Designing a minibinder against a flavodoxin family protein

A tryptophan, in the middle of three consecutive aromatic loop residues, is the most distinctive feature of this site on a flavodoxin family protein from Eubacteriales.

Target sequence: MEKLVIYYSQAYENTKTIAEMIQKEKATDIARIDTVEPYRGSYNEIVDQGQDEVQRNVQPAIKKLDVSIRDYDTIFIGTPTWWYTMAPAVSTFISKQNWNGKKVIIFQTHEGWPGHALDDMKEMCKGAQVIGEKAIQFDSTGGDTMITPVDEIKQWISKF

Starting binder, 64 residues: MTELEKFKKMNKEEKKEYVKKLAKKMAKREILTEEEREVLKQYLQEYAEENIDPEIFQKYFGIQ

Co-folded model of the target and the binder:
């Protein structure tokens, strides 16, 4: 069975850290979502732009991926938490796919308030069998310190 | 009085409680009004640039 992890990550790359853990534990292929137009400015300026995009349901253009979900049976999808939901680029990615017949596992990284990101992702993966989900907490003071224990995350990954 | 005018008259703790209320609305998928968006933008300008209250900022508004 072919497995893929696809993720978007920003700032401290916390979502990338989890995606790479999944890649190691399950021997998946891995791909990063990137926007065609990069977010510009300070972290706080990007936070402000993110609120506007989330509230207006913006789906920014994303760069062509070197992979196609067609080639995989199981897809992990990872997002940072932007204003209580998935990052806009993840919304773009999910909306472009045919999920029929796919097994999907979704995860988010957050700093203390996971919101409704996983619920929103499930809603957008129409036709997929969502077989797992996890919210992974990092330090609420900023940075890349993982609060969710590593062994808890690895145990969760082992289910798939 | 506009929401922004009310916010500007608040002390630091009142401002924190106001933006937590906005965060709870967004966590429930509610859309902020134009006045509430103006307040949120003002808060981001006042506190986020200097990292004055990183626990509140990152917990409620972080995008890591």
């Amino acid at each position: 069975m072919e497995k893929l992890v696809i993720y978007y990550s920003q700032a401290y790359e916390n979502t990338k850290t989890i995606a790479e853990m999944i890649q190691k534990e399950k021997a998946t292929d891995i791909a990063r979502i990137d926007t065609v137009e990069p977010y510009r400015g300070s972290y706080n300026e990007i936070v402000d732009q993110g609120q506007d995009e989330v509230q207006r349901n913006v789906q920014p253009a994303i760069k062509k991926l070197d992979v196609s979900i067609r080639d995989y049976d199981t897809i992990f999808i990872g997002t940072p938490t932007w204003w209580y939901t998935m990052a806009p680029a993840v919304s773009t990615f999910i909306s472009k796919q045919n999920w029929n017949g796919k097994k999907v596992i979704i995860f988010q990284t957050h700093e203390g308030w996971p919101g409704h990101a996983l619920d929103d992702m499930k809603e957008m993966c129409k036709g997929a069998q969502v077989i797992g989900e996890k919210a992974i907490q990092f330090d609420s003071t900023g940075g890349d310190t993982m609060i969710t224990p590593v062994d808890e995350i690895k145990q969760w990954i082992s289910k798939f | 009085m506009t929401e922004l005018e009310k916010f500007k008259k608040m002390n630091k703790e009142e401002k924190k409680e106001y933006v937590k209320k906005l965060a709870k609305k967004m966590a429930k998928r509610e859309i902020l009004t134009e006045e509430e968006r103006e307040v949120l933008k003002q808060y981001l300008q006042e506190y986020a640039e200097e990292n004055i209250d990183p626990e509140i900022f990152q917990k409620y508004f972080g995008i890591q």

None of these binders has been made or assayed, so all structures and outcomes are computed.

That tryptophan, target Trp83, meets binder Met26, Leu40 and Phe61 in the starting model. Each round mutates the incumbent, the best binder so far, and is compared with it.

Round 1 changes alanine 27 to serine in helix 2, where the alanine rests against target Tyr84 and Trp113. Predicted binding is essentially unchanged, and the incumbent stays. Serine touches the same rings, and its hydroxyl apparently adds little.

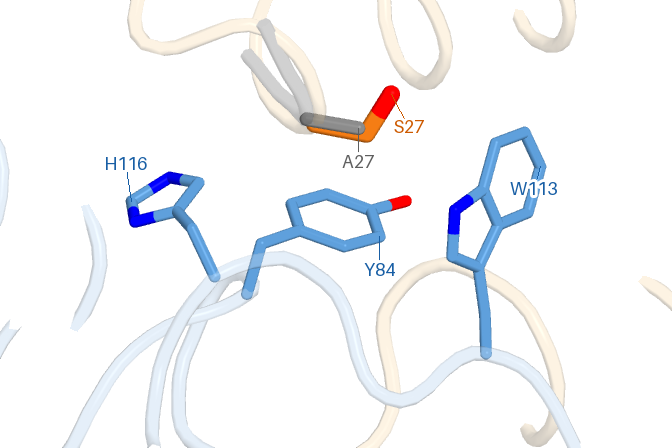
Alanine 27 to serine, with the old side chain gray, the new one orange, and target Tyr84, Trp113 and His116 blue. The close-ups each come from a single predicted structure, whose polar contacts are dashed; the description keeps to bonds found in a majority of the models.

Round 2 changes arginine 37 to glutamine in helix 3. The arginine hydrogen-bonds to target Gln51 and forms a salt bridge with Asp52. The mutant comes out ahead in the prediction and becomes the incumbent. Glutamine hydrogen-bonds to both partners and touches target Gln55, while binder Lys41 takes over the salt bridge. A shorter polar side chain may fit this target helix better.

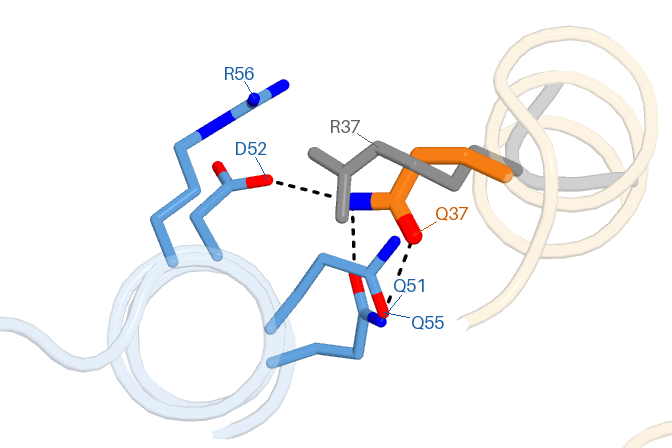
Arginine 37 to glutamine, beside target Gln51, Asp52 and Gln55.

Round 3 tries isoleucine 63 to valine in the binder's tail. The isoleucine nestles among target Tyr43, Ile46, Val47 and Trp82. Predicted binding is reduced. Valine keeps those neighbours but loses the backbone hydrogen bond to Trp82, perhaps because the smaller side chain seats the tail less well.

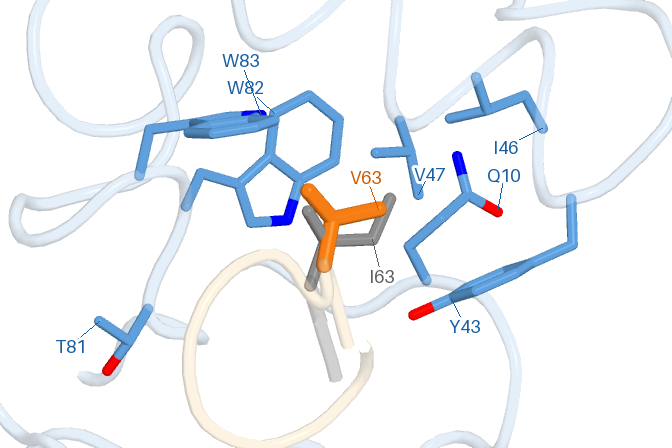
Isoleucine 63 to valine, among target Tyr43, Ile46, Val47 and Trp82.

Round 4 combines two loop mutations, arginine 29 to asparagine and glycine 62 to tyrosine. The arginine touches target His116 and pairs with Asp120 and Glu123; the glycine only grazes target Tyr43, Thr81 and Glu111. The pair comes out far behind in the prediction, with no reliable placement of the binder. Lost charge pairing or crowding by the new ring could be responsible.

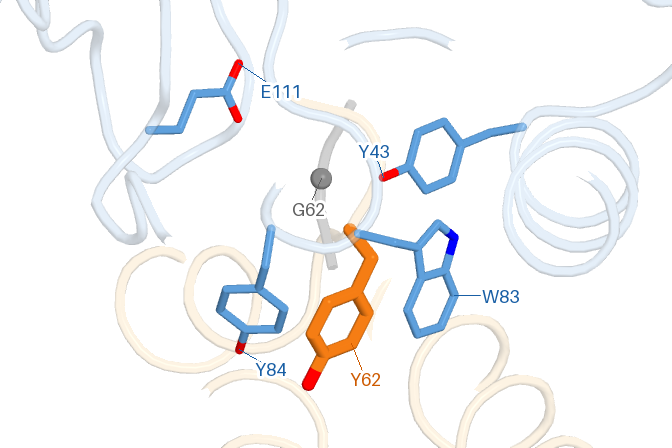
Glycine 62 to tyrosine, near target Tyr43, Trp83, Tyr84 and Glu111.

Round 5 changes leucine 32 to phenylalanine, at a loop position whose backbone hydrogen-bonds to target Gln55. Predicted binding is improved, and the mutation is kept. The bond persists, the ring lies against target Gln51 and Trp83, and binder Met26 now reaches target Val54 and Gln55. The ring probably fills space that leucine leaves open.

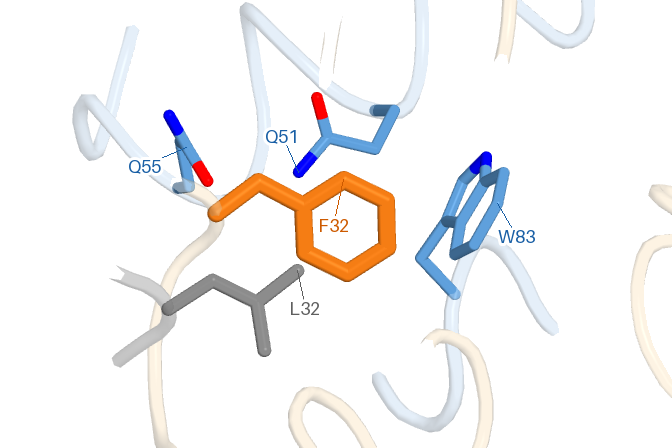
Leucine 32 to phenylalanine, beside target Gln51, Gln55 and Trp83.

Round 6 pairs alanine 48 to glutamate in helix 3 with glutamine 64 to asparagine at the C-terminus. The alanine hardly reaches target Asn44; the glutamine touches target Tyr12, Tyr43 and Glu111, with backbone hydrogen bonds to Thr109 and Glu111. The design comes out ahead in the prediction, and both mutations carry forward. Glu48 hydrogen-bonds to target Ser42. Asn64 trades the old bonds for a backbone bond to target Asn14 and a hydrogen bond to Tyr43. Either mutation could supply the gain.

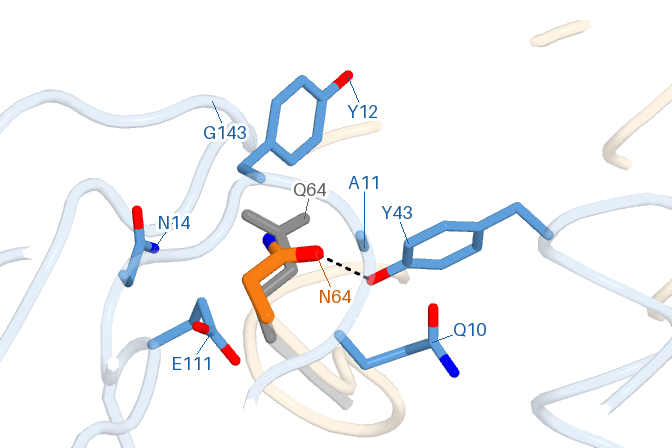
Glutamine 64 to asparagine, near target Tyr12, Asn14, Tyr43 and Glu111.

Round 7 changes tyrosine 60 to leucine in helix 4. The tyrosine leans on target Trp113, and its backbone bonds to Tyr84. Predicted binding is about level, so tyrosine stays. Leucine preserves these contacts, suggesting that they need no aromatic ring.

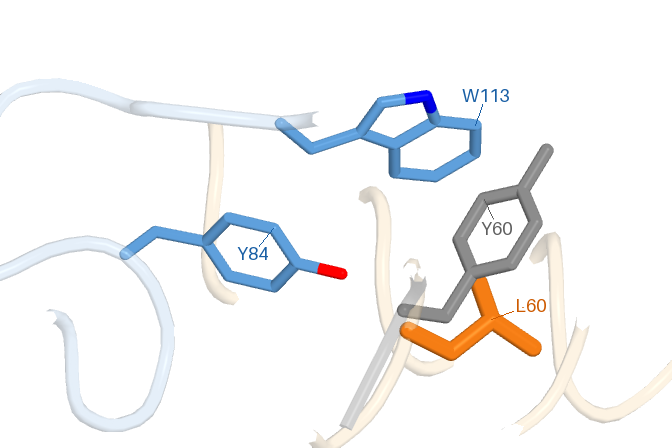
Tyrosine 60 to leucine, beside target Tyr84 and Trp113.

Round 8 combines alanine 27 to asparagine with lysine 59 to alanine. Ala27 touches target Tyr84 and Trp113, while Lys59, in helix 4, lies against target Gly112. Predicted binding is greatly reduced. Asn27 keeps the ring contacts, but Ala59 scarcely reaches the target. The lost lysine contact may matter, though this round alone cannot separate the mutations.

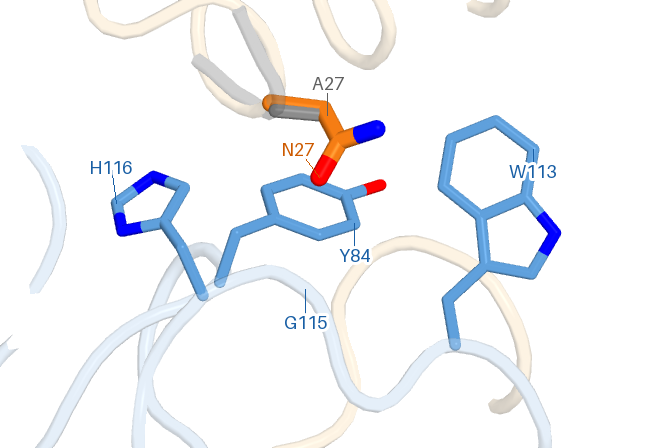
Alanine 27 to asparagine, near target Tyr84, Trp113 and His116.

Round 9 tries methionine 26 to leucine in helix 2. The methionine spans target Val54, Gln55, Trp83 and Tyr84, and its backbone bonds to His116. In the prediction, the mutant falls far behind. Leucine retains the bond and the aromatic neighbours but loses Val54 and Gln55, probably because a branched chain lacks methionine's reach and flexibility.

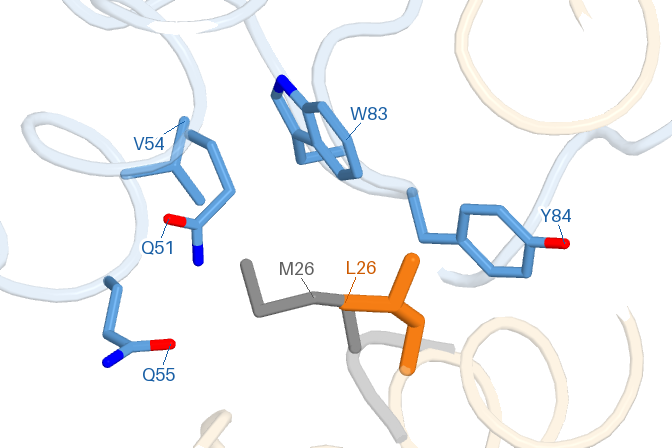
Methionine 26 to leucine, among target Val54, Gln55, Trp83 and Tyr84.

Round 10 makes the mutation alanine 27 to asparagine alone, against target Tyr84 and Trp113. Predicted binding barely moves, and alanine is retained. Asparagine holds those contacts and adds a backbone hydrogen bond to target His116. This points to the loss of Lys59, alone or in combination, as the problem in round 8.

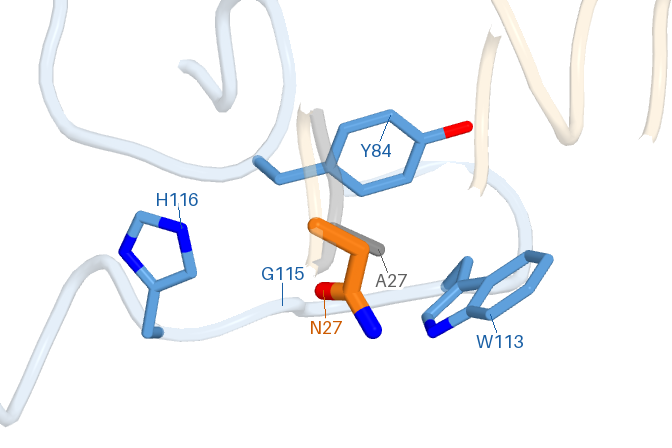
Alanine 27 to asparagine, with target Tyr84, Trp113, Gly115 and His116.

Round 11 changes phenylalanine 32 to glutamate, replacing the ring that covers target Gln51 and Trp83. Predicted binding is sharply reduced. Glutamate merely brushes target Gln55, and binder Met26 loses target Val54 and Gln55. A carboxylate is likely a poor substitute for a broad nonpolar face beside tryptophan.

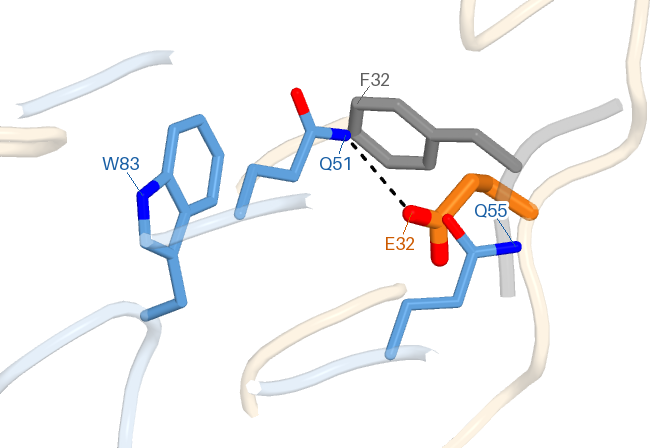
Phenylalanine 32 to glutamate, beside target Gln51, Gln55 and Trp83.

Round 12 changes glutamine 37 to methionine, where the amide bonds to target Gln51 and Asp52. The mutant comes out far behind in the prediction. Methionine makes only glancing contact, presumably because it cannot supply the hydrogen bonding that glutamine and arginine offer.

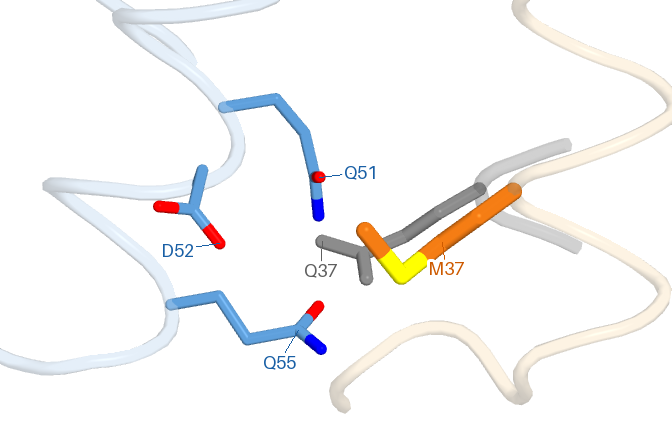
Glutamine 37 to methionine, near target Gln51, Asp52 and Gln55.

Round 13 tries phenylalanine 61 to arginine in helix 4, where the ring meets target Trp83. Predicted binding is greatly reduced, and the model finds no dependable bound arrangement. Burying a charge in place of aromatic packing is a plausible cause.

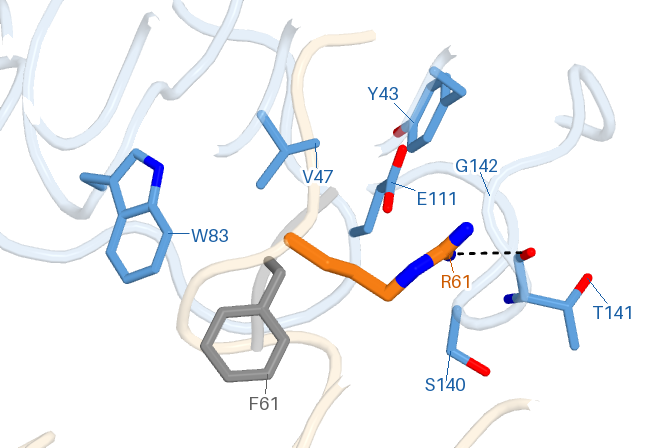
Phenylalanine 61 to arginine, near target Tyr43, Val47 and Trp83.

Round 14 joins alanine 27 to asparagine with glutamine 58 to histidine. Ala27 sits on target Tyr84 and Trp113; Gln58, in helix 4, hydrogen-bonds to target Tyr43 and touches Thr141 and Gly142. Predicted binding is effectively unchanged, and neither is adopted. Both positions keep their neighbours, while histidine bonds to target Glu111 instead of Tyr43, apparently an even trade.

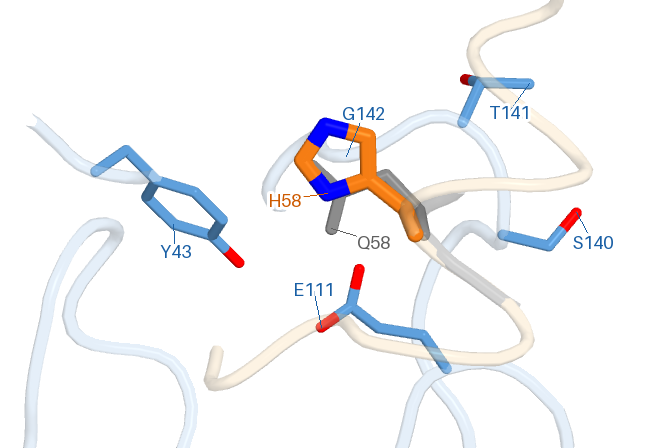
Glutamine 58 to histidine, among target Tyr43, Glu111, Thr141 and Gly142.

Round 15 pairs leucine 40 to proline with glutamine 58 to histidine. Leu40, in helix 3, presses against target Gln51 and Trp83, and Gln58 meets target Tyr43, Thr141 and Gly142. The pair lands far behind in the prediction, without a trustworthy complex. Since histidine is tolerated in round 14, proline is the likelier cause, probably by distorting the helix.

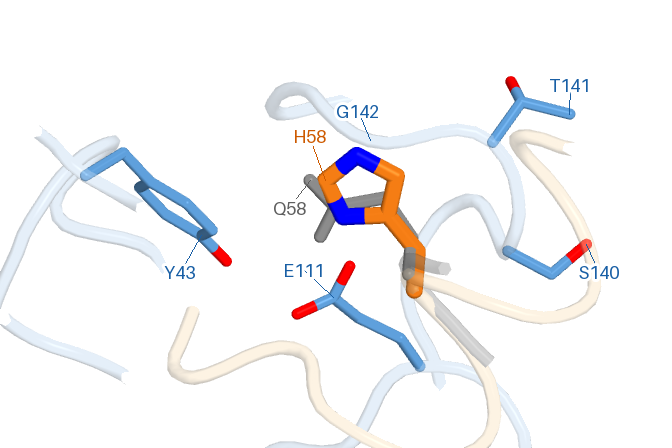
Glutamine 58 to histidine, near target Tyr43, Glu111 and Ser140.

Round 16 combines phenylalanine 32 to leucine with leucine 44 to methionine. Phe32 covers target Gln51 and Trp83, while Leu44, in helix 3, contacts target Asn44, Val47 and Asp48. Predicted binding is much reduced. Leu32 keeps only its backbone bond to target Gln55, and Met44 touches target Asp48 and Trp83. Round 5 suggests that removing the ring costs something, but methionine's share is unknown.

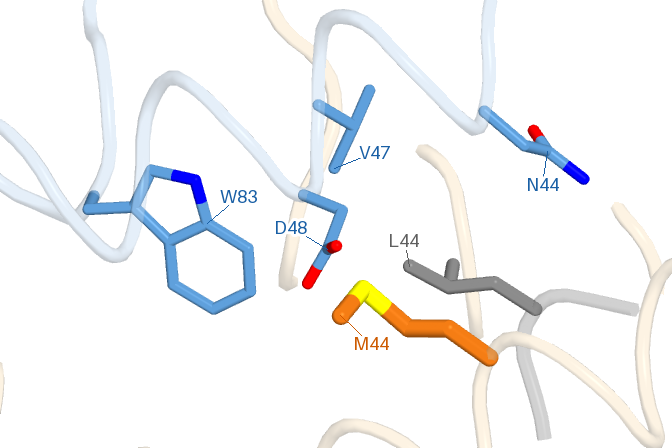
Leucine 44 to methionine, beside target Asn44, Val47, Asp48 and Trp83.

Round 17 changes leucine 44 to asparagine, again opposite target Asn44, Val47 and Asp48. The mutant comes out behind in the prediction. The new amide hydrogen-bonds to Asp48 but no longer packs against the target's Asn44 or Val47, suggesting that nonpolar contact is worth more here than the added bond.

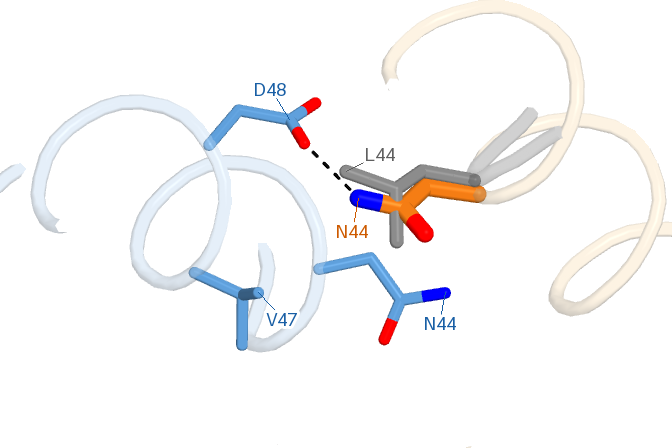
Leucine 44 to asparagine, beside target Asn44, Val47 and Asp48.

The best design is the incumbent from round 6, which comes out far ahead of the start in the prediction and has a confidently modelled interface. It carries arginine 37 to glutamine, leucine 32 to phenylalanine, alanine 48 to glutamate and glutamine 64 to asparagine.

Final binder: MTELEKFKKMNKEEKKEYVKKLAKKMAKREIFTEEEQEVLKQYLQEYEEENIDPEIFQKYFGIN

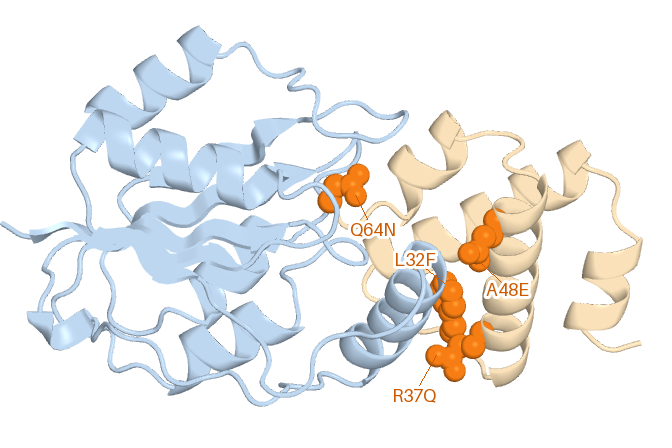
The final complex, with the target pale blue, the binder pale orange, and side chains that differ from the start as orange spheres.

The predictions favor a binder that surrounds target Trp83 with nonpolar side chains: flexible methionine at 26, phenylalanine at 32 and 61, and probably leucine at 40. Along the neighbouring target helix, they prefer glutamine at binder position 37 for hydrogen bonding, with leucine at 44 and isoleucine at 63 for packing. Binder Glu48 and Asn64 are supported only as a pair, and the case for keeping Lys59, Arg29 and Gly62 also rests on double mutants. Positions 27, 58 and 60 tolerate the substitutions tried. The predictions argue against charge at 32 or 61, shorter side chains at 26 or 63, a nonpolar residue at 37, a small amide at 44 and, most likely, proline within helix 3.